Side-chain changes in a minibinder against a mycobacterial thioesterase

The surface covered on this thioesterase, from Mycobacterium sp. 852002-50816_SCH5313054-b, ran from helices bearing polar and aromatic side chains across to strands offering aliphatic side chains and exposed backbone. The binder had 66 residues, arranged as two helices joined by a loop. Nothing was measured at the bench; all structures and effects on binding were computed.

Target sequence: MDEIFSVRITVRDYEIDAQGHVSALVYQQWAHFASMACIRDAGARIEELTAQGLGPIDLEVTTRFHRELHLGDEVDVTCSFEWNPGRTYRTMQEIRKPDGTLVAEVNSLGAVLDLARRRMIANPADRLRSITDFPERLGLGEPVSVGQGV

Starting binder: SKELKEALYELYYKFWQQFQDIQYEVVIALLNGDDDDDDDSKETFEKFFELQKFMSKMEEIFDELQ

Here is the predicted structure of the unmutated complex.
């Protein structure tokens, strides 16, 4: 059975706003948490990236809301990536109740920042592939431009 | 333990909020295209990397507690 990576999260009291709803930015935190868990599940050695003075940065984050959540609710947060030529990539999460109800979607545009140069690196996909034991789990299989064309 | 996992997650939540502010400052610096010699810009990038490294270690520990 094909499985998209996911993590289970329970809504916590400090994540609830004054109106009794999950605060809007909390969905982005859950998405980020899921993305880091997904990368580690693929066997990415993030400390190698850090040792090179490299780190991911979000340039755009979009959240679409479909259903509200309340204290103690559980959700599954999926994570997948879309890699393109160039300096940026996309990260996508679907946030669903255990019964499959879609609660929210998060889509991020990211890059990898080089501390020493204070610039984004040219090919984040290649760099992440080089530090990842199971790159296919992140959509980073073989770097083939011919095989991916229309 | 469950208590340790919950305490770590709440601490991570608070650091993540601070991280968002610093990340925005880095993005603004990137948009301005300023030179590499700006002391304020360099300090902002260093804070970003230091906090990101710290949060990455928290994420690793949290995964181990799962």
């Amino acid at each position: 059975m094909d499985e998209i990576f996911s993590v289970r999260i329970t809504v916590r009291d400090y994540e609830i706003d004054a109106q009794g709803h999950v605060s809007a930015l909390v969905y982005q935190q859950w998405a980020h948490f899921a993305s880091m868990a997904c990368i580690r599940d693929a066997g990415a050695r993030i400390e190698e990236l850090t040792a090179q003075g490299l780190g991911p940065i979000d340039l755009e984050v979009t959240t679409r809301f479909h259903r509200e959540l309340h204290l103690g609710d559980e959700v599954d947060v999926t994570c997948s990536f879309e890699w393109n030529p160039g300096r940026t990539y996309r990260t996508m999460q679907e946030i669903r109740k255990p019964d499959g109800t879609l609660v929210a979607e998060v889509n991020s545009l990211g890059a990898v920042l080089d501390l020493a140069r204070r610039r984004m690196i040219a090919n984040p996909a290649d760099r992440l592939r080089s530090i990842t034991d199971f790159p296919e789990r992140l959509g980073l299989g073989e770097p083939v431009s011919v095989g991916q064309g229309v | 333990s469950k208590e340790l996992k919950e305490a770590l997650y709440e601490l991570y939540y608070k650091f993540w909020q601070q991280f968002q502010d610093i990340q925005y400052e880095v993005v603004i610096a990137l948009l301005n295209g300023d030179d590499d010699d700006d002391d304020d810009s360099k300090e902002t990038f260093e804070k970003f990397f230091e906090l990101q490294k710290f949060m990455s270690k928290m994420e690793e520990i949290f995964d181990e507690l799962q």

Each step altered the template, meaning the best design so far. Mutated residues always belong to the binder, and their contact partners to the target.

The first step put aspartate in place of Tyr9, arginine in place of Trp16, lysine in place of Gln52 and histidine in place of Glu59. Trp16 had rested on target Gln28, Gln29 and His32, while the others had hydrogen-bonded to Gln29, the Pro56 backbone and His32, respectively. Should these mutations be adopted, the model predicted, the target would be held far more weakly. Asp9 paired with target Arg12 and Arg16 bonded to His32, but such polar links may have been poor compensation for the lost aromatic rings.

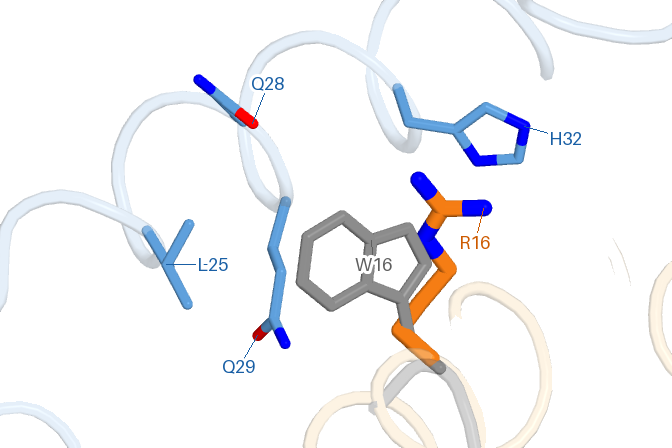
Arginine (orange) in place of Trp16 (gray), with target Leu25, Gln28, Gln29 and His32 (blue). Throughout, dashed lines are the polar contacts of just the one model drawn; some don't hold up in repeat predictions, and the text doesn't count them.

Next came glutamate in place of Tyr9, leucine in place of Tyr13, phenylalanine in place of Gln52 and asparagine in place of Ser56. Both tyrosines had met target Gln29, Gln52 had touched Gly55 and Pro56, and Ser56 had bonded to Arg40. When this set was modeled, the stability of the complex was essentially unaffected, and the template stayed. Glu9 only grazed the target, whereas Phe52 reached Met36, Ile46, Thr50 and Pro56, so losses and gains may have canceled.

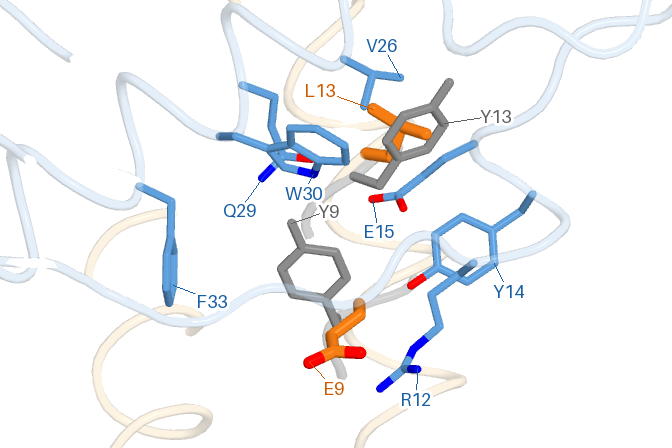
Leucine in place of Tyr13 and glutamate in place of Tyr9, with target Arg12, Tyr14, Val26 and Gln29.

The third step placed arginine, threonine, leucine and tryptophan in place of Leu30, Phe49, Lys53 and Ser56, respectively. Leu30 and Phe49 had shared target Leu113, Lys53 had touched Thr50, and Ser56 had bonded to Arg40. In the model, the combination seemed highly unfavorable to binding. Trp56 found target Met36 and Ile46, but Arg30 and Thr49 hardly reached the surface, probably uncovering the hydrophobic strands.

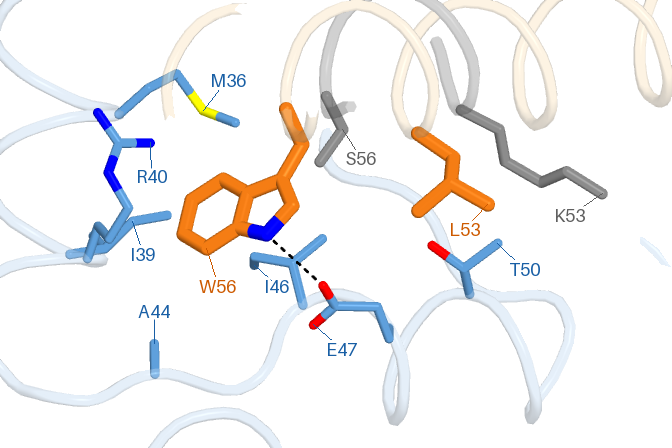
Tryptophan in place of Ser56 and leucine in place of Lys53, with target Met36, Arg40, Ile46 and Glu47.

The fourth step put valine in place of Tyr9, which had lain against target Arg12 and Phe33 and bonded to Gln29. With valine, the modeled binder appeared to bind less tightly. Val9 kept only Arg12, suggesting that the reach and hydroxyl of tyrosine were useful here.

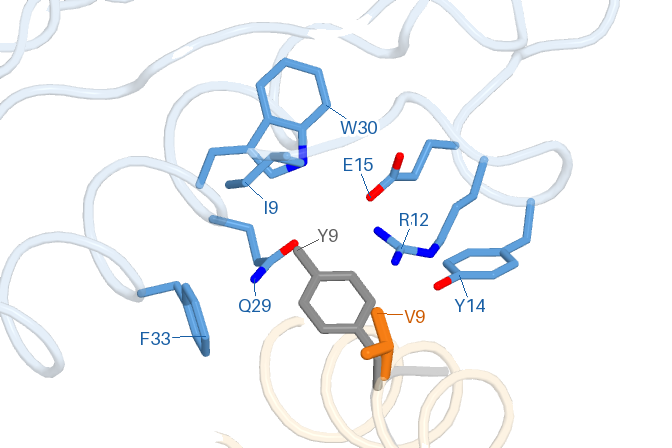
Valine in place of Tyr9, with target Arg12, Gln29 and Phe33.

The fifth step put phenylalanine in place of Gln52, which had touched target Gly55 and bonded to the Pro56 backbone. Under this mutation, predicted affinity moved upward, and the variant became the template. The ring lay among target Met36, Ile46, Thr50 and Pro56. Filling this largely nonpolar site was apparently worth more than the hydrogen bond surrendered.

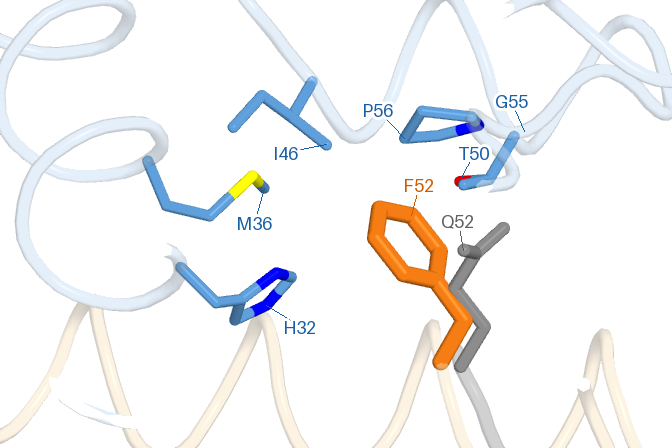
Phenylalanine in place of Gln52, with target Met36, Ile46, Thr50 and Pro56.

Glutamate, arginine, leucine and leucine then went in place of Tyr9, Lys42, Phe45 and Phe52, respectively. Tyr9 had bonded to target Gln29, Lys42 and Phe45 had leaned on Arg118, and Phe52 had filled the nonpolar site. Should these be adopted, a far weaker hold on the target was expected. Leu52 touched only target Gly55 and Pro56, Glu9 paired with Arg12 but lost Gln29, and Arg42 brought positive charge close to Arg118. Any of these could have contributed.

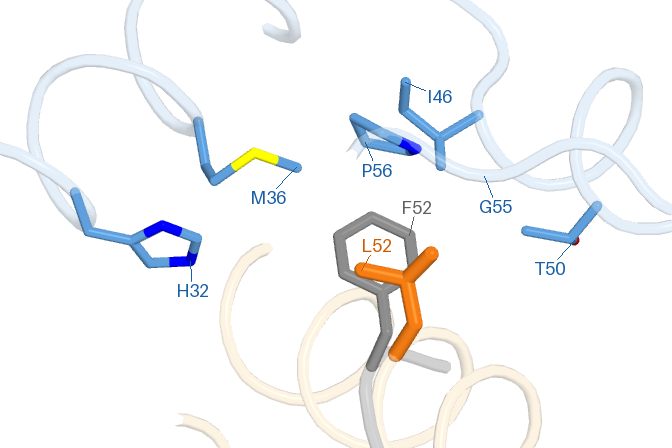
Leucine in place of Phe52, with target Met36, Ile46, Gly55 and Pro56.

The seventh step put lysine in place of Glu6, the salt-bridge partner of target Arg12, and valine in place of both Leu30, which touched Leu113, and Phe52, in the nonpolar site. When these were modeled, the complex was greatly destabilized. Lys6 found target Asp13, but both valines seemed too short for firm contact.

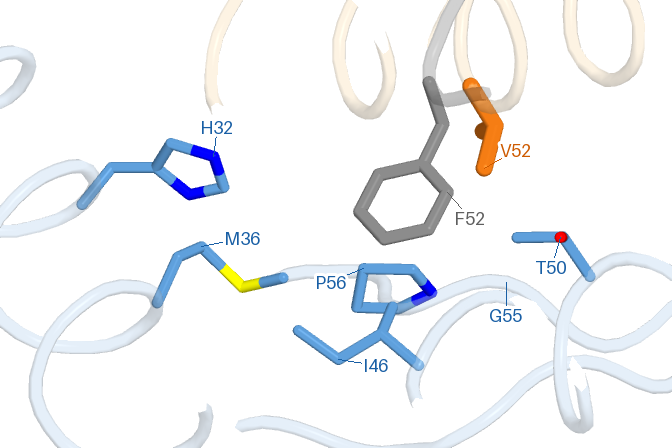
Valine in place of Phe52, with target Thr50, Gly55 and Pro56.

The eighth step tested histidine in place of Phe52, the neighbor of target Met36, Ile46, Thr50 and Pro56. Placed in the template, it seemed unfavorable to predicted binding. His52 retained only Pro56, implying that a smaller, more polar ring could not serve this site as well.

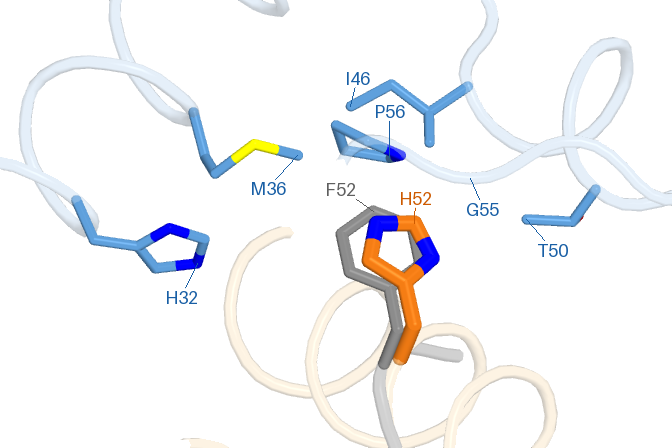
Histidine in place of Phe52, with target Met36, Ile46, Thr50 and Pro56.

Phenylalanine, leucine, histidine and tyrosine followed, in place of Tyr12, Asp34, Phe49 and Phe52, respectively. Tyr12 had touched target Gln29 and Phe33, Asp34 nothing steadily, Phe49 the patch around Leu54 and Leu113, and Phe52 its usual site. With these mutations, the binder appeared in the model to bind less tightly. His49 bonded to the target's Thr50 backbone but left Leu54 and Leu113, and Tyr52 lost Ile46. Added polarity may have suited neither position.

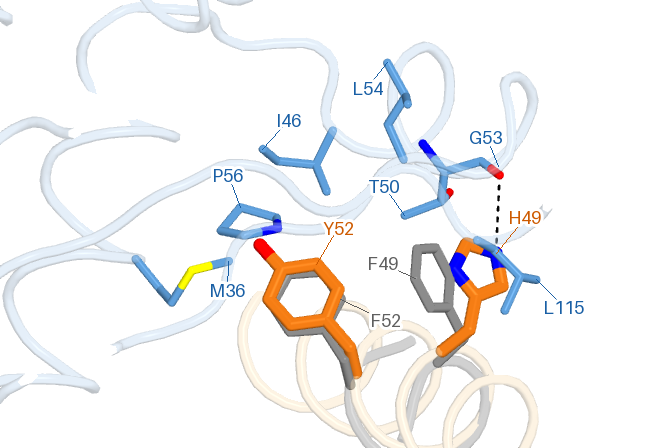
Histidine in place of Phe49 and tyrosine in place of Phe52, with target Ile46, Thr50, Leu54 and Leu115.

The tenth step put methionine in place of Glu6, glutamate in place of Asp37 and arginine in place of Glu46. Glu6 had paired with target Arg12, while the others had merely brushed Arg118 and Leu115. Under these mutations, computed affinity hardly moved, and none was kept. Met6 lay against target Arg12 and Tyr14, perhaps offsetting the lost salt bridge, and the other positions stayed peripheral.

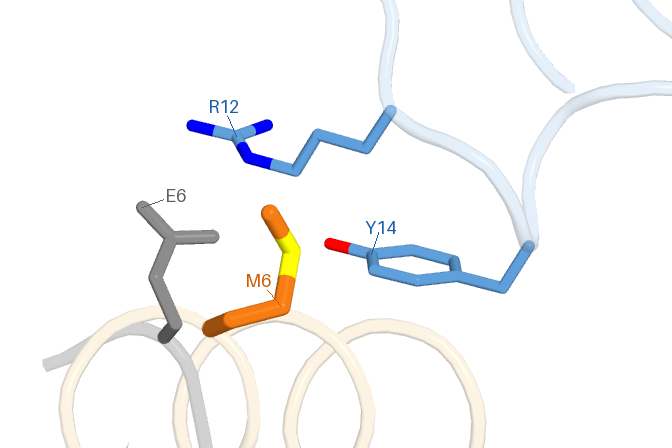
Methionine in place of Glu6, with target Arg12 and Tyr14.

The next step combined lysine in place of Glu6, leucine in place of Phe52 and tryptophan in place of Phe62. The originals had engaged target Arg12, the nonpolar site and Phe33, respectively. Should these be adopted, the prediction ran, the target would be held more weakly. Trp62 kept target Phe33 and Lys6 only skimmed Tyr14, while Leu52 again fell short of Met36 and Ile46, a likely part of the cost.

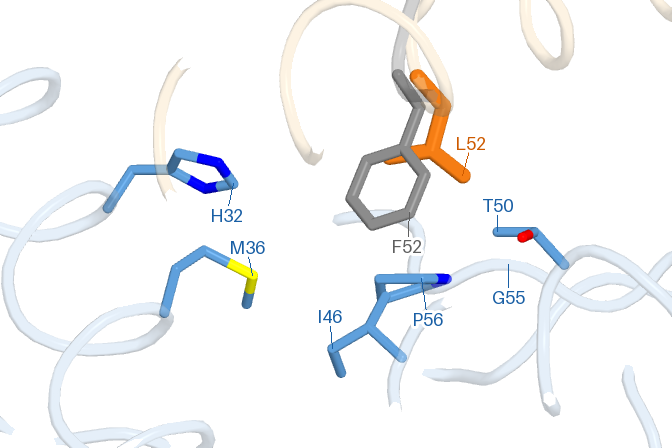
Leucine in place of Phe52, with target Met36, Ile46, Thr50 and Pro56.

The twelfth step put asparagine in place of Asp34, glutamate in place of Asp37 and tryptophan in place of Phe48. The loop aspartates had made little or no contact, and Phe48 had covered target Ile57 and Leu113. When the set was modeled, the complex was about as stable as before, and the template was retained. Trp48 kept Leu113 and exchanged Ile57 for Gly55, seemingly an even trade.

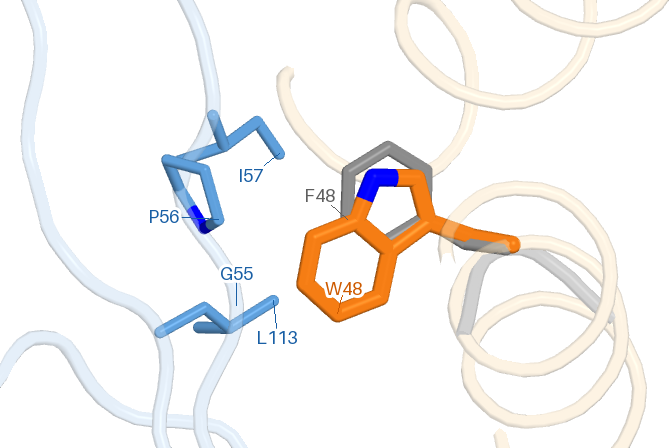
Tryptophan in place of Phe48, with target Gly55, Pro56, Ile57 and Leu113.

Glutamate, phenylalanine, serine and isoleucine then went in place of Lys2, Trp16, Asp36 and Lys42, respectively. Lys2 had no steady partner, Trp16 had covered target Gln28, Gln29 and His32, and Asp36 had brushed Arg118, on which Lys42 rested. The set seemed favorable to predicted binding and gave the new template. Phe16 added target Leu25, the Ser36 backbone bonded to Arg118, and Ile42 largely withdrew. Binder Phe19 and Gln20 also reached target His32 and Gln28. The smaller ring may have let the first helix settle closer, although no mutation was tested alone.

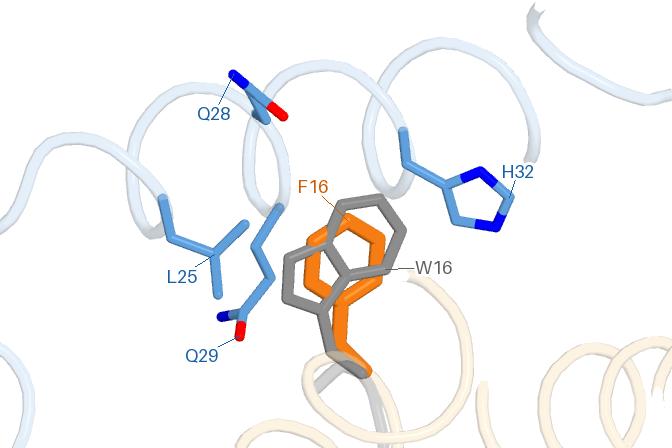
Phenylalanine in place of Trp16, with target Leu25, Gln28, Gln29 and His32.

The fourteenth step put phenylalanine, proline, methionine and leucine in place of Tyr12, Tyr13, Gln23 and Phe52, respectively. Both tyrosines had touched target Gln29, Gln23 had bonded to the Asp58 backbone, and Phe52 had occupied the nonpolar site. With these mutations, the modeled binder appeared to bind far less tightly. It could not be placed reliably, so contacts offered no explanation. Proline, lacking an amide hydrogen, may have disrupted the first helix.

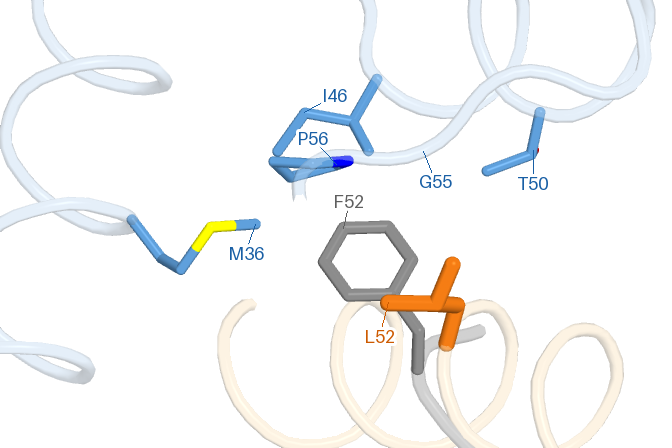
Leucine in place of Phe52, with the variant laid onto the template's pose beside target Met36, Ile46 and Pro56.

Then came lysine in place of Glu10, histidine in place of Gln20 and arginine in place of Leu31. Glu10 had engaged target Tyr14, Gln20 had met Leu25 and Gln28, and Leu31 had no lasting partner. Under these mutations, predicted affinity moved upward, and all entered the template. Lys10 kept target Tyr14, and His20 kept Leu25 but lost Gln28. Arg31 bonded to the target's Leu59 backbone and formed a salt bridge with its Glu60, a plausible but unisolated source of the gain.

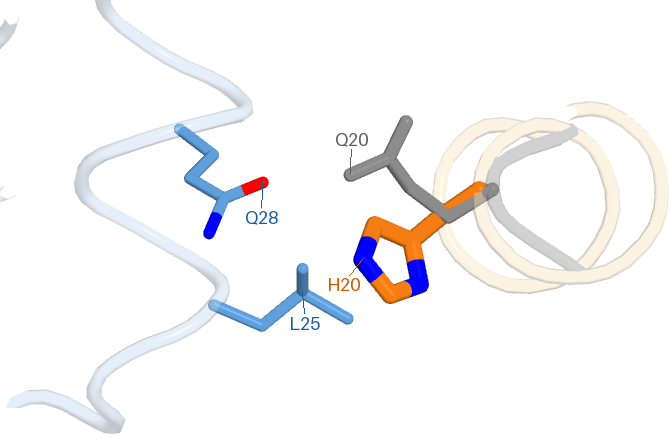
Histidine in place of Gln20, with target Leu25 and Gln28.

The sixteenth step put methionine in place of both Phe16 and Phe52, tyrosine in place of Phe45 and serine in place of Glu59. Phe16 had spanned target Leu25 to His32, Phe52 the nonpolar site, and Phe45 Leu113 and Arg118, while Glu59 had bonded to His32 and Arg40. Should these be adopted, the target was predicted to be held more weakly. Tyr45 added target Leu115, but both methionines covered less than the rings had, and Ser59 lost the polar links. Those losses probably dominated, and the template stood.

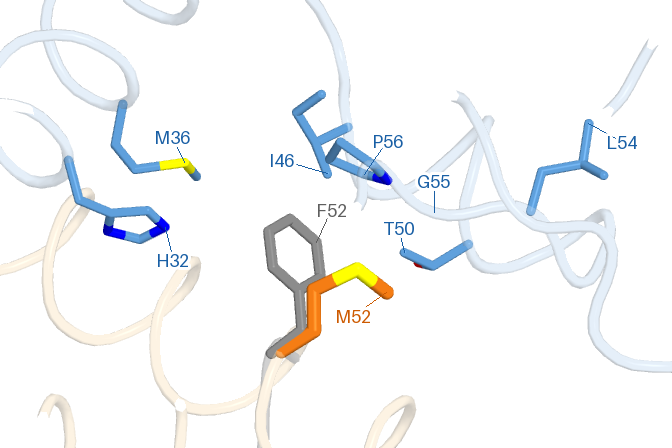
Methionine in place of Phe52, with target Met36, Ile46, Gly55 and Pro56.

The best design was therefore that of the fifteenth step, predicted to bind far better than the start. It carried the new residues Glu2, Lys10, Phe16, His20, Arg31, Ser36, Ile42 and Phe52.

Final binder: SEELKEALYKLYYKFFQQFHDIQYEVVIALRNGDDSDDDDSIETFEKFFELFKFMSKMEEIFDELQ

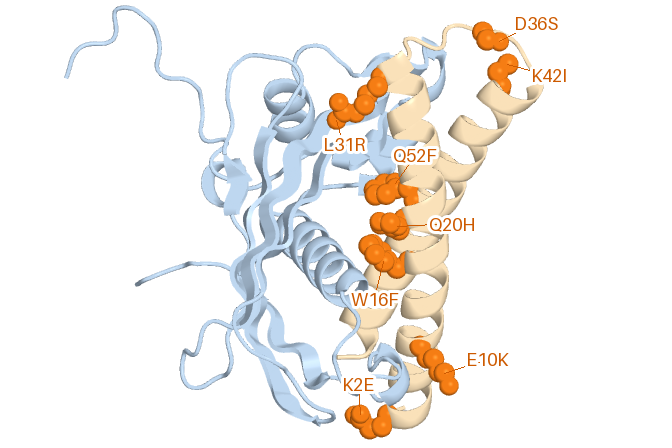
The whole final complex, with the target pale blue, the binder pale orange and side chains that differ from the start as orange spheres.

The predictions favored a hydrophobic footprint supported by polar links. The clearest preferences, each tested alone, were phenylalanine at binder position 52, against target Met36, Ile46, Thr50 and Pro56, and tyrosine at 9, reaching target Gln29. Combined mutations suggested phenylalanine at 16 over the target's Leu25 to His32 helix, and bulky nonpolar residues at 30, 45, 48 and 49 around its Leu113 and neighboring strands. They also suggested arginine at 31 facing target Glu60, and glutamate at 59 facing target His32 and Arg40. Binder positions 34, 37 and 46 seemed tolerant. The predictions argued against smaller, more flexible or more polar residues at 52 and valine at 9, and less directly against polar residues at 49 and proline within the first helix.